# Side-chain edits at a minibinder interface with a DUF1493 protein

A phenylalanine on a loop marked one end of the binding site on the target, a DUF1493 family protein from Chitinophaga. Beside it ran a helix with an acidic end, a hydrophobic middle and a basic end. All structures and binding changes described here came from computation, and none was checked experimentally.

Target sequence: MQVKAPIFQVFIWFNMKEEIFIDLLAFVYKQSRAFDIPITMETSIEGDLGITGDDGEDFIIQFSNRYSIDISNFYFTKYFHPEPSISSMPSEIKILTVGQLMKAIEAQRLDDNVING

Starting 78-residue minibinder: PPRVPLSDEEDDAIMEIFKLAYRKYKDKGIPTLAQVREIVREVLPDSSEAVVDQLARDALIFVKGVHPDNPKYRPYFQ

Here is the predicted structure of the unmutated complex.
């Protein structure tokens, strides 16, 4: 049987993953308005797209709502600087990339273990 | 050209336009702007030519990862 479950399962998984991926890229592109750069799995939300402070919180909330992601254990200040007018904040902000958001969609959860695991 | 503001309806259509263009052209060569504008018009039949052109250029960048500032790709954005 040339269409046994492993081959069929891989084909379905690939198509679902690709569909989720293009949706996520379109979402990130729309939220960032970064029309002058390509967005990839390596793109960082704050570092490359400049999404910080309240915009970072809005980004994560909209991401959670769109993909039904549990963000109850996500700590915004680990991944987003506060507003630029606040000095003395730690400079060691963790990187959050599009690829890590993809992992969160697959896990249905965004937390340190999903991002760094 | 300078970016024009989008209406709420046009802004809400961005994701649909990008996904339609991606599905149609991801496995093909670089489409012409006329081809990508056709996709924009399918979703936004009444938008201005300036809006349609802007969204078509944005969609081409999204789908192919090419940019008009690179001389290699500039002809595709004419």
């Amino acid at each position: 049987m040339q269409v046994k479950a492993p081959i069929f399962q891989v084909f379905i998984w690939f198509n679902m993953k690709e569909e989720i991926f293009i949706d996520l890229l379109a979402f990130v592109y729309k939220q960032s308005r970064a029309f002058d750069i390509p967005i990839t799995m390596e793109t960082s939300i704050e570092g490359d797209l400049g999404i910080t402070g309240d915009d970072g919180e809005d980004f994560i909330i909209q991401f959670s709502n769109r993909y039904s992601i549990d963000i109850s254990n996500f700590y915004f200040t680990k991944y987003f600087h506060p507003e630029p007018s606040i000095s003395s904040m730690p400079s060691e902000i963790k990187i959050l990339t599009v690829g890590q958001l993809m992992k969160a969609i697959e896990a249905q959860r965004l937390d340190d273990n999903v991002i760094n695991g | 050209p300078p970016r024009v503001p989008l209406s709420d309806e046009e802004d809400d259509a961005i994701m649909e336009i990008f996904k339609l263009a991606y599905r149609k052209y991801k496995d093909k060569g670089i489409p012409t702007l006329a081809q990508v504008r056709e996709i924009v018009r399918e979703v936004l039949p009444d938008s201005s030519e300036a809006v349609v052109d802007q969204l078509a250029r944005d969609a081409l960048i999204f789908v192919k990862g090419v940019h008009p500032d690179n001389p290699k790709y500039r002809p595709y954005f004419q």

Each mutant was compared with the template, the best design up to that point. Target residues are labelled as such; all others belong to the binder.

## The face of the first helix

Asp11→Gln and Lys26→Asn removed residues that formed salt bridges, Asp11 with target Lys30 and Arg33, and Lys26 with target Glu18. The predicted result was poorer binding. No reliable pose emerged, perhaps because neutral amides weakened the charge pairing at both ends of the site.

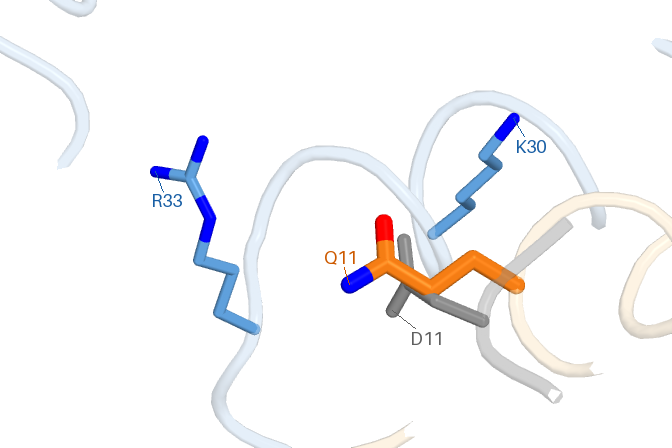
Asp11→Gln near target Lys30 and Arg33, with the old side chain gray, the new one orange and target residues blue. In every panel, a dashed line is a polar contact in that particular model; the text counts only contacts that most of the models share.

Ile14→Val shortened a side chain resting on target Lys30, while Lys19→Ser removed one that lay against target Ile22 and paired with target Asp23. In simulations, this mutant bound far less favorably than the template. Its placement was uncertain, but the smaller side chains may have reached the target poorly.

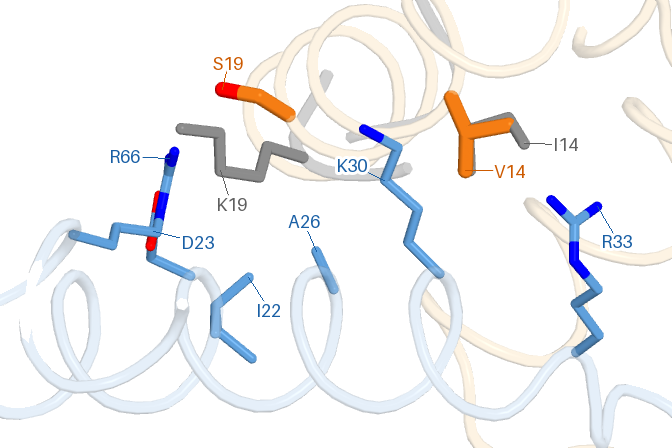
Lys19→Ser and Ile14→Val near target Ile22, Asp23 and Lys30.

Lys19→Glu reversed the charge facing target Asp23, and Tyr22→Phe removed the hydroxyl from a ring touching target Ile22. The binder was expected to bind much less tightly. No dependable pose was obtained; repulsion between Glu19 and target Asp23 was a plausible cause.

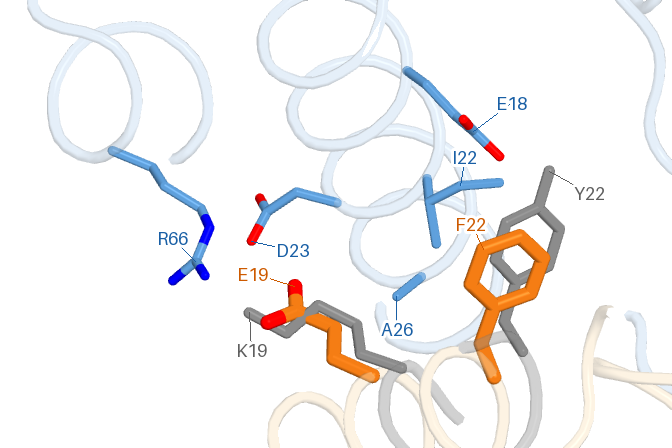
Lys19→Glu and Tyr22→Phe near target Ile22 and Asp23.

Met15→Trp enlarged a residue nestled among target Asp23, Ala26, Phe27, Lys30 and Arg66. Predicted binding was essentially unaffected, and the template stayed. Tryptophan kept the last three partners but lost target Asp23 and Ala26, suggesting room for bulk without a reward for it.

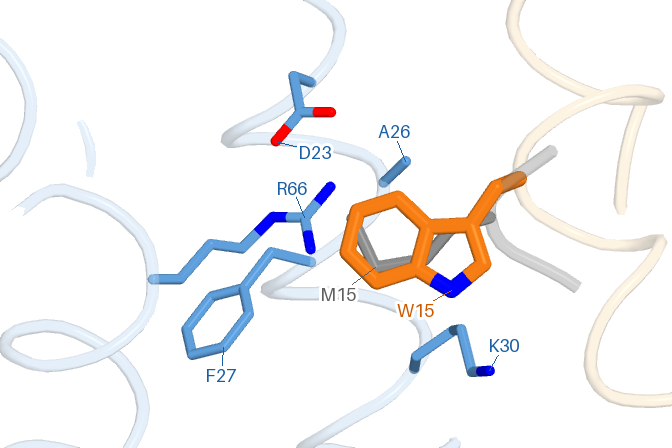
Met15→Trp among target Asp23, Ala26, Phe27, Lys30 and Arg66.

Met15→Pro altered the same position, together with Phe18→Met, which replaced a ring lying against target Tyr29. The modelled complex was less favorable than the template's. The pose was unresolved, although proline, lacking a backbone NH, could have disrupted the helix.

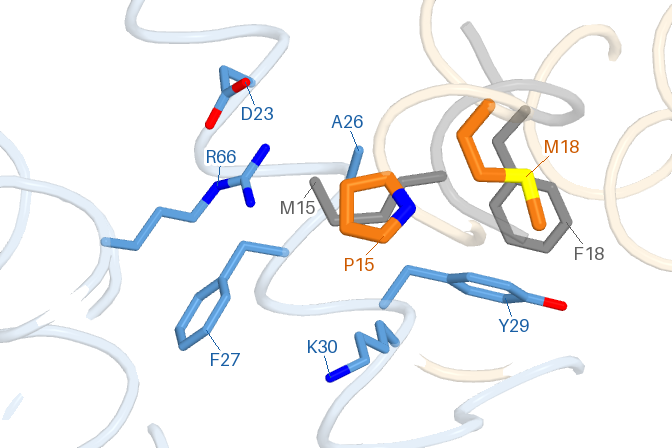
Met15→Pro and Phe18→Met near target Ala26, Phe27 and Tyr29.

## The hydrophobic middle and the flanking loops

Arg23→Met and Lys26→Leu removed salt bridges to target Glu19 and Glu18, while Phe62→Val shrank a residue covering target Leu25, Ala26 and Tyr29. The mutant was expected to bind about as tightly and was not kept. Val62 retained only target Tyr29, but Met23 and Leu26 met target Glu18, and Val66 reached target Phe21 and Leu25. This new packing may have offset the losses.

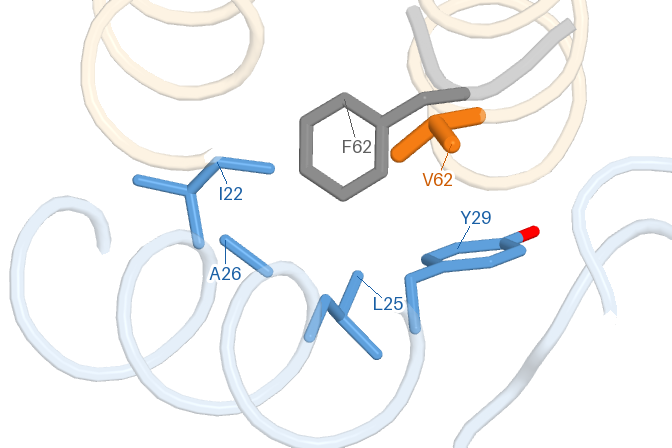
Phe62→Val facing target Ile22, Leu25, Ala26 and Tyr29.

Arg3→Lys changed a loop residue lying on target Phe35, and Phe77→Leu changed one with no lasting target contact. The prediction was greatly improved binding, and this mutant became the template. The pose shifted: Leu77 settled against target Glu18, Phe62 and Val66 gained target Ile22, and Lys3 only grazed target Phe35. Better seating on the target helix probably helped, although neither edit was tested alone here.

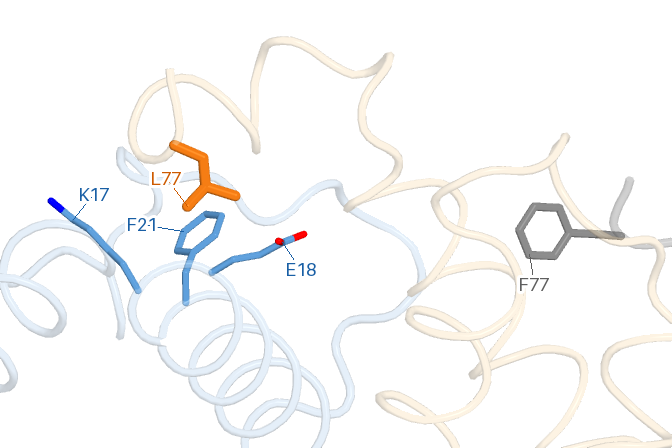
Phe77→Leu near target Lys17, Glu18 and Phe21, with the old binder superimposed on the new pose.

Phe62→Gln put a polar group in place of the ring that now spanned target Ile22, Leu25, Ala26 and Tyr29. In simulations, binding was far less favorable. The binder moved, and Gln62 hydrogen-bonded to the backbone of target Ala34, Ile37 and Ile39, keeping only target Tyr29 of its former partners. These bonds evidently could not replace the nonpolar packing.

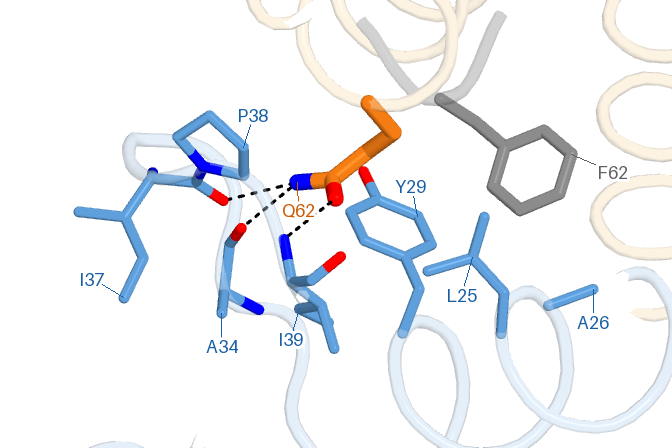
Phe62→Gln with target Leu25, Ala26, Tyr29, Ala34, Ile37 and Ile39.

Tyr25→Phe modified a first-helix residue with no persistent target contact. Expected affinity was about the same, and the template was retained. Phe25 also stayed clear of the target, so the hydroxyl probably mattered little.

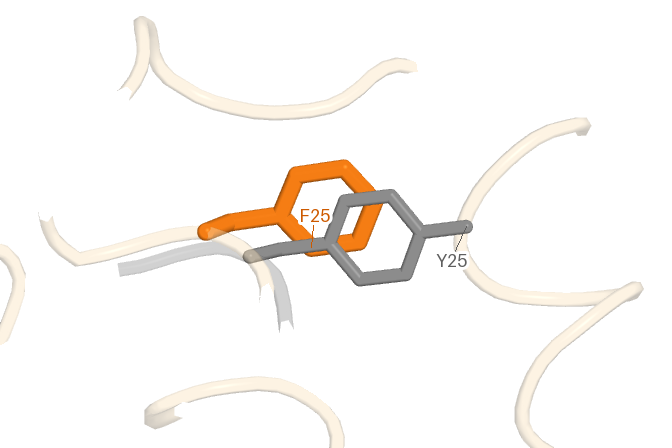
Tyr25→Phe, with no target residue close enough to be drawn.

Leu6→Arg replaced a loop residue brushing target Arg33, and Asp58→Met a third-helix residue against target Phe35. Much poorer binding was predicted. Met58 kept its contact, and Arg6 hydrogen-bonded to the backbone of target Lys30 but brought positive charge near target Arg33. Asp11 lost its salt bridges, suggesting that the arginine disturbed this basic patch.

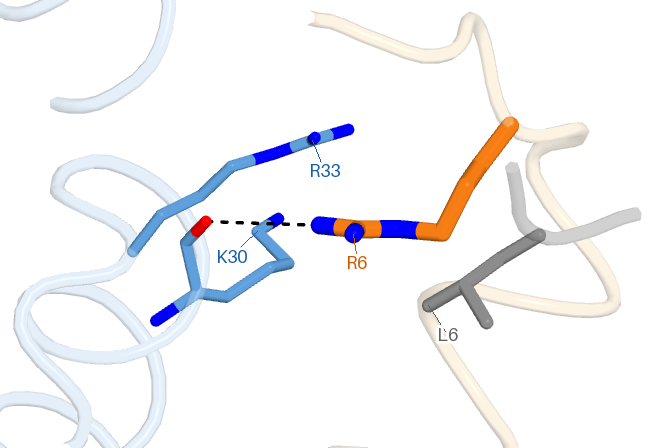
Leu6→Arg near target Lys30 and Arg33, with the old binder superimposed on the new pose.

## The charged ends and the C-terminal loop

Asp11→Ser removed the partner of target Lys30 and Arg33, and Lys26→Arg altered that of target Glu18. Tyr76→Leu replaced a ring that touched target Lys17, Phe21, Met41 and Met102 and hydrogen-bonded to target Glu106. The simulated mutant bound about as favorably as the template, which stayed. Ser11 scarcely reached target Lys30, Arg26 preserved the salt bridge, and Leu76 met target Glu18 and Phe21. Asp11 thus appeared dispensable in this combination.

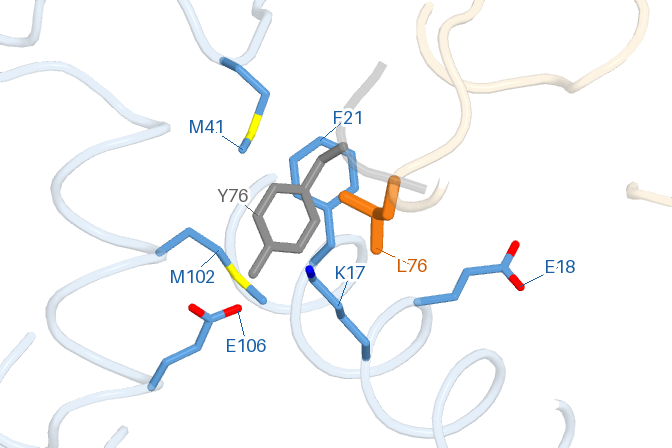
Tyr76→Leu with target Lys17, Glu18, Phe21, Met41, Met102 and Glu106.

Tyr22→Phe removed a hydrogen bond to target Glu18, while Ile61→Asn and Lys72→Glu changed residues touching target Phe35 and Thr40, respectively. The binder was expected to bind more tightly, and all three edits were carried forward. Phe22 still lay against target Glu18 and Ile22, while Asn61 and Glu72 made little or no contact. Asp12 gained a salt bridge to target Lys30, Ile14 reached target Phe35, and Tyr76 hydrogen-bonded to target Glu18. These indirect gains may have explained the improvement, which could not be assigned to one edit.

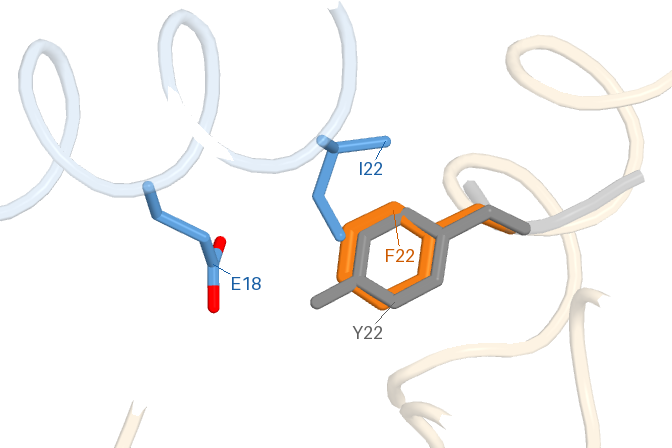
Tyr22→Phe against target Glu18 and Ile22.

Phe22→Ile removed that ring, Arg23→Asn removed the salt bridge to target Glu19, and Tyr73→Trp enlarged a loop residue with no stable contact. Predicted binding was poorer. Trp73 reached target Phe21, Leu25, Ile39, Thr40 and Met41, but the binder's Ile22 lost target Glu18, Asn23 made little contact, and Phe18 left target Tyr29. Gains at the edge apparently did not repay losses along the first helix.

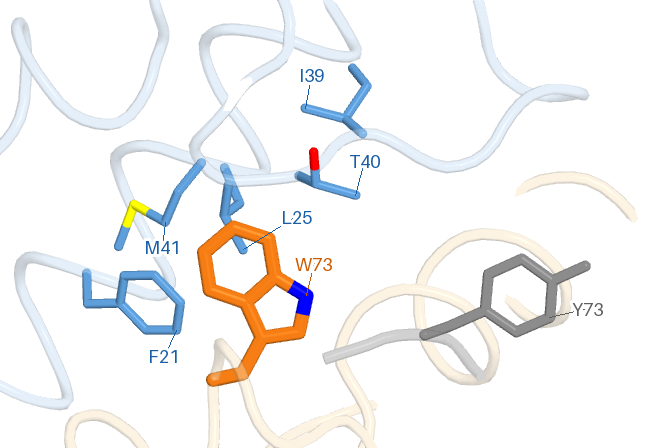
Tyr73→Trp near target Phe21, Leu25, Ile39, Thr40 and Met41, with the old binder superimposed on the new pose.

## The aromatic contacts and their neighbors

Phe62→Asp placed a charge at the position covering target Ile22, Leu25, Ala26 and Tyr29, while Pro75→Lys changed a residue without steady contact. In simulations, the mutant bound far less favorably. Asp62 kept only target Tyr29, and Lys75 found no partner. As with glutamine, a polar group probably suited this nonpolar surface poorly.

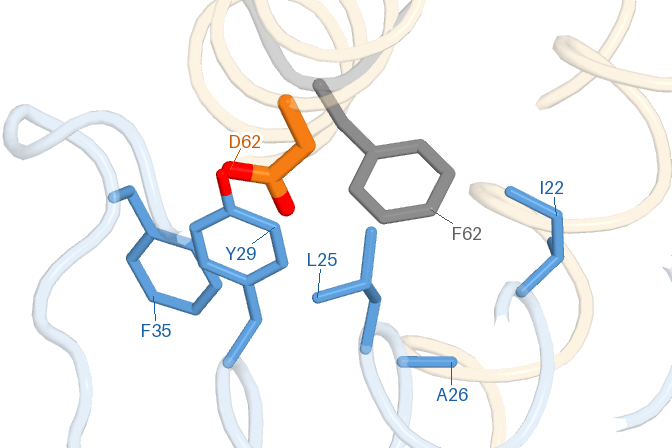
Phe62→Asp facing target Ile22, Leu25, Ala26 and Tyr29.

Met15→Phe altered the residue against target Ala26, Phe27, Lys30 and Arg66, and Val66→Leu the one against target Ile22. Tyr76→Met removed a ring that touched target Phe21 and hydrogen-bonded to target Glu18. Much weaker binding was expected. Phe15 kept the same partners, Leu66 switched to target Leu25, and Met76 touched target Phe21, Met41 and Met102. The Tyr76 hydrogen bond and Asp12 salt bridge disappeared, but the contacts did not clearly explain so large a drop.

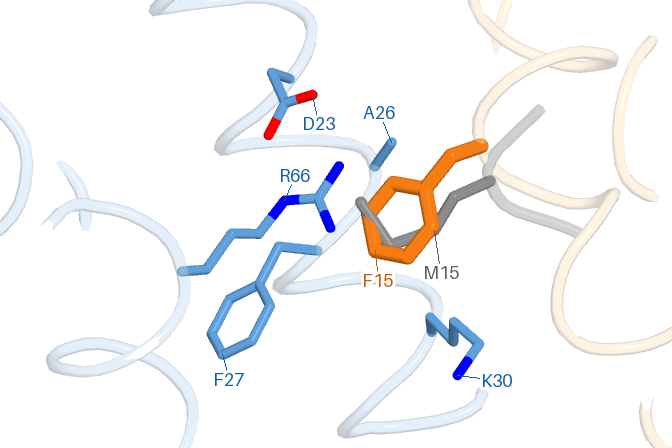
Met15→Phe among target Asp23, Ala26, Phe27, Lys30 and Arg66.

Phe22→Ser stripped the ring from target Glu18 and Ile22, accompanied by Pro75→Lys at the uncontacted loop position. The computed outcome was poorer binding. Lys75 now paired with target Glu42, but Ser22 hardly reached target Ile22. As with isoleucine, loss of the ring's coverage was a likely cost.

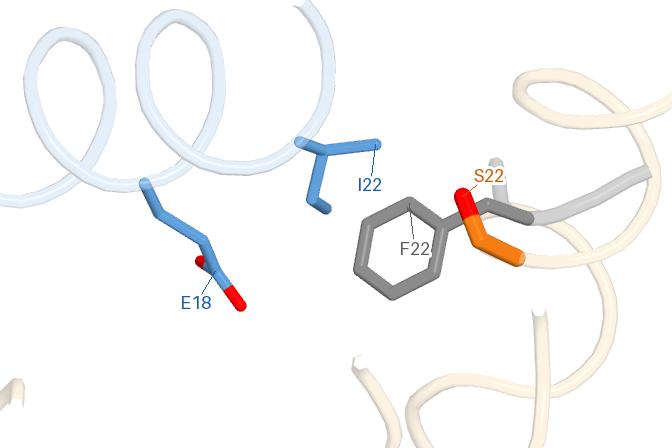
Phe22→Ser near target Glu18 and Ile22.

Phe18→Glu replaced a ring touching target Ala26, Tyr29 and Phe35, and Lys19→Phe removed the salt bridge to target Asp23. Tyr76→Phe deleted the hydroxyl bonded to target Glu18. The modelled interaction was far less favorable. The binder's Glu18 lost target Tyr29, Phe19 lay against target Ile22 and Asp23, and Phe76 against target Glu18 and Phe21. Charge on a hydrophobic patch and a ring beside an acid were both plausible liabilities.

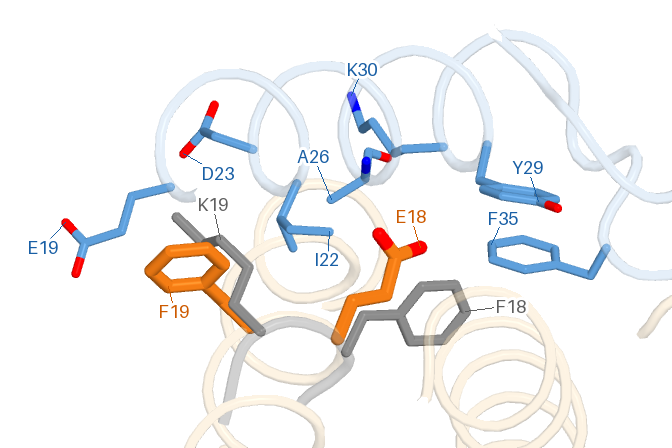
Lys19→Phe and Phe18→Glu near target Ile22, Asp23, Ala26, Tyr29 and Phe35.

Asp11→Tyr removed the salt bridges to target Lys30 and Arg33, Phe62→Tyr added a hydroxyl over the hydrophobic middle, and Tyr76→Arg replaced the partner of target Glu18 and Phe21. The binder was expected to bind much less tightly. Tyr11 and Tyr62 hydrogen-bonded to the backbone of target Lys30 and Ile22, respectively, while Arg76 made no lasting contact. The new bonds apparently failed to offset the combined losses.

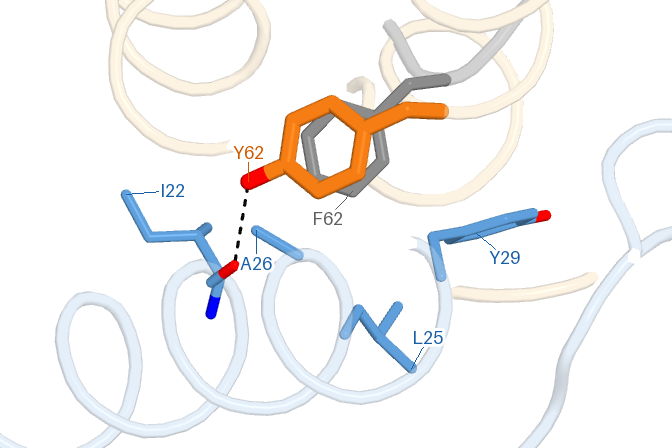
Phe62→Tyr against target Ile22, Leu25, Ala26 and Tyr29.

Lys3→Arg restored the original residue where lysine had no consistent target contact. Predicted binding improved, and the mutant became the template. Arg3 only brushed target Phe35, so the contacts offered little explanation. The result did suggest that Leu77, rather than Lys3, had driven the gain when they were introduced together.

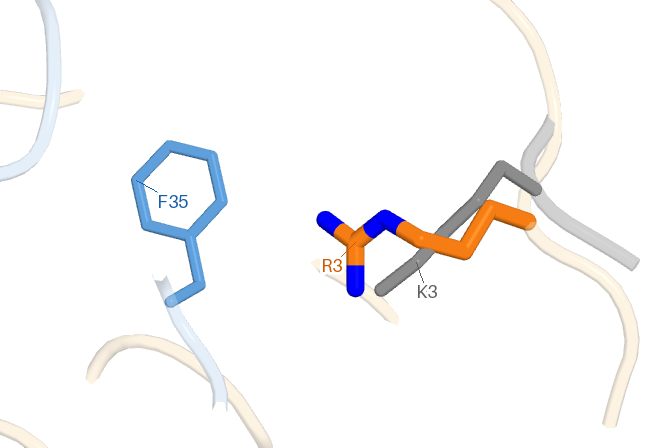
Lys3→Arg near target Phe35.

## The complete interface

The best design carried Tyr22→Phe, Ile61→Asn, Lys72→Glu and Phe77→Leu. It was predicted to bind far better than the starting design, with a confidently modelled interface.

Final sequence: PPRVPLSDEEDDAIMEIFKLAFRKYKDKGIPTLAQVREIVREVLPDSSEAVVDQLARDALNFVKGVHPDNPEYRPYLQ

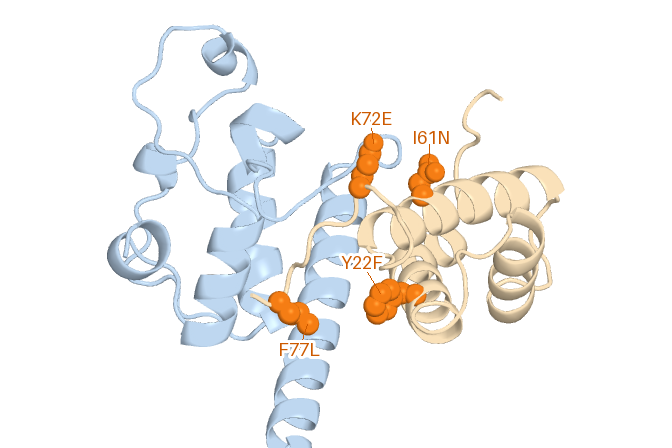
The final complex, with the target pale blue, the binder pale orange and side chains that differ from the start as orange spheres.

The predictions favored nonpolar coverage of the target helix and its adjacent loop: Phe62 over target Ile22, Leu25, Ala26 and Tyr29, Phe18 against target Tyr29 and Phe35, and Met15 beside target Phe27, where tryptophan was tolerated. Toward the acidic end, they favored a ring at position 22, leucine at 77 against target Phe14, Lys17 and Glu18, and a hydrophobic side chain at 76 on target Phe21. Arginine was preferred to lysine at position 3.

Complementary charges bordered this core. Asp11 and Asp12 faced the target's basic end, while Lys19, Arg23 and Lys26 paired with target Asp23, Glu19 and Glu18. Positions 11, 23 and 26 tolerated neutral residues in some combinations, whereas every mutant lacking Lys19 fared worse. The predictions argued most directly against a polar residue at position 62. From combined edits only, they also argued against an acid at 18 or 19, proline at 15, and added positive charge beside target Arg33.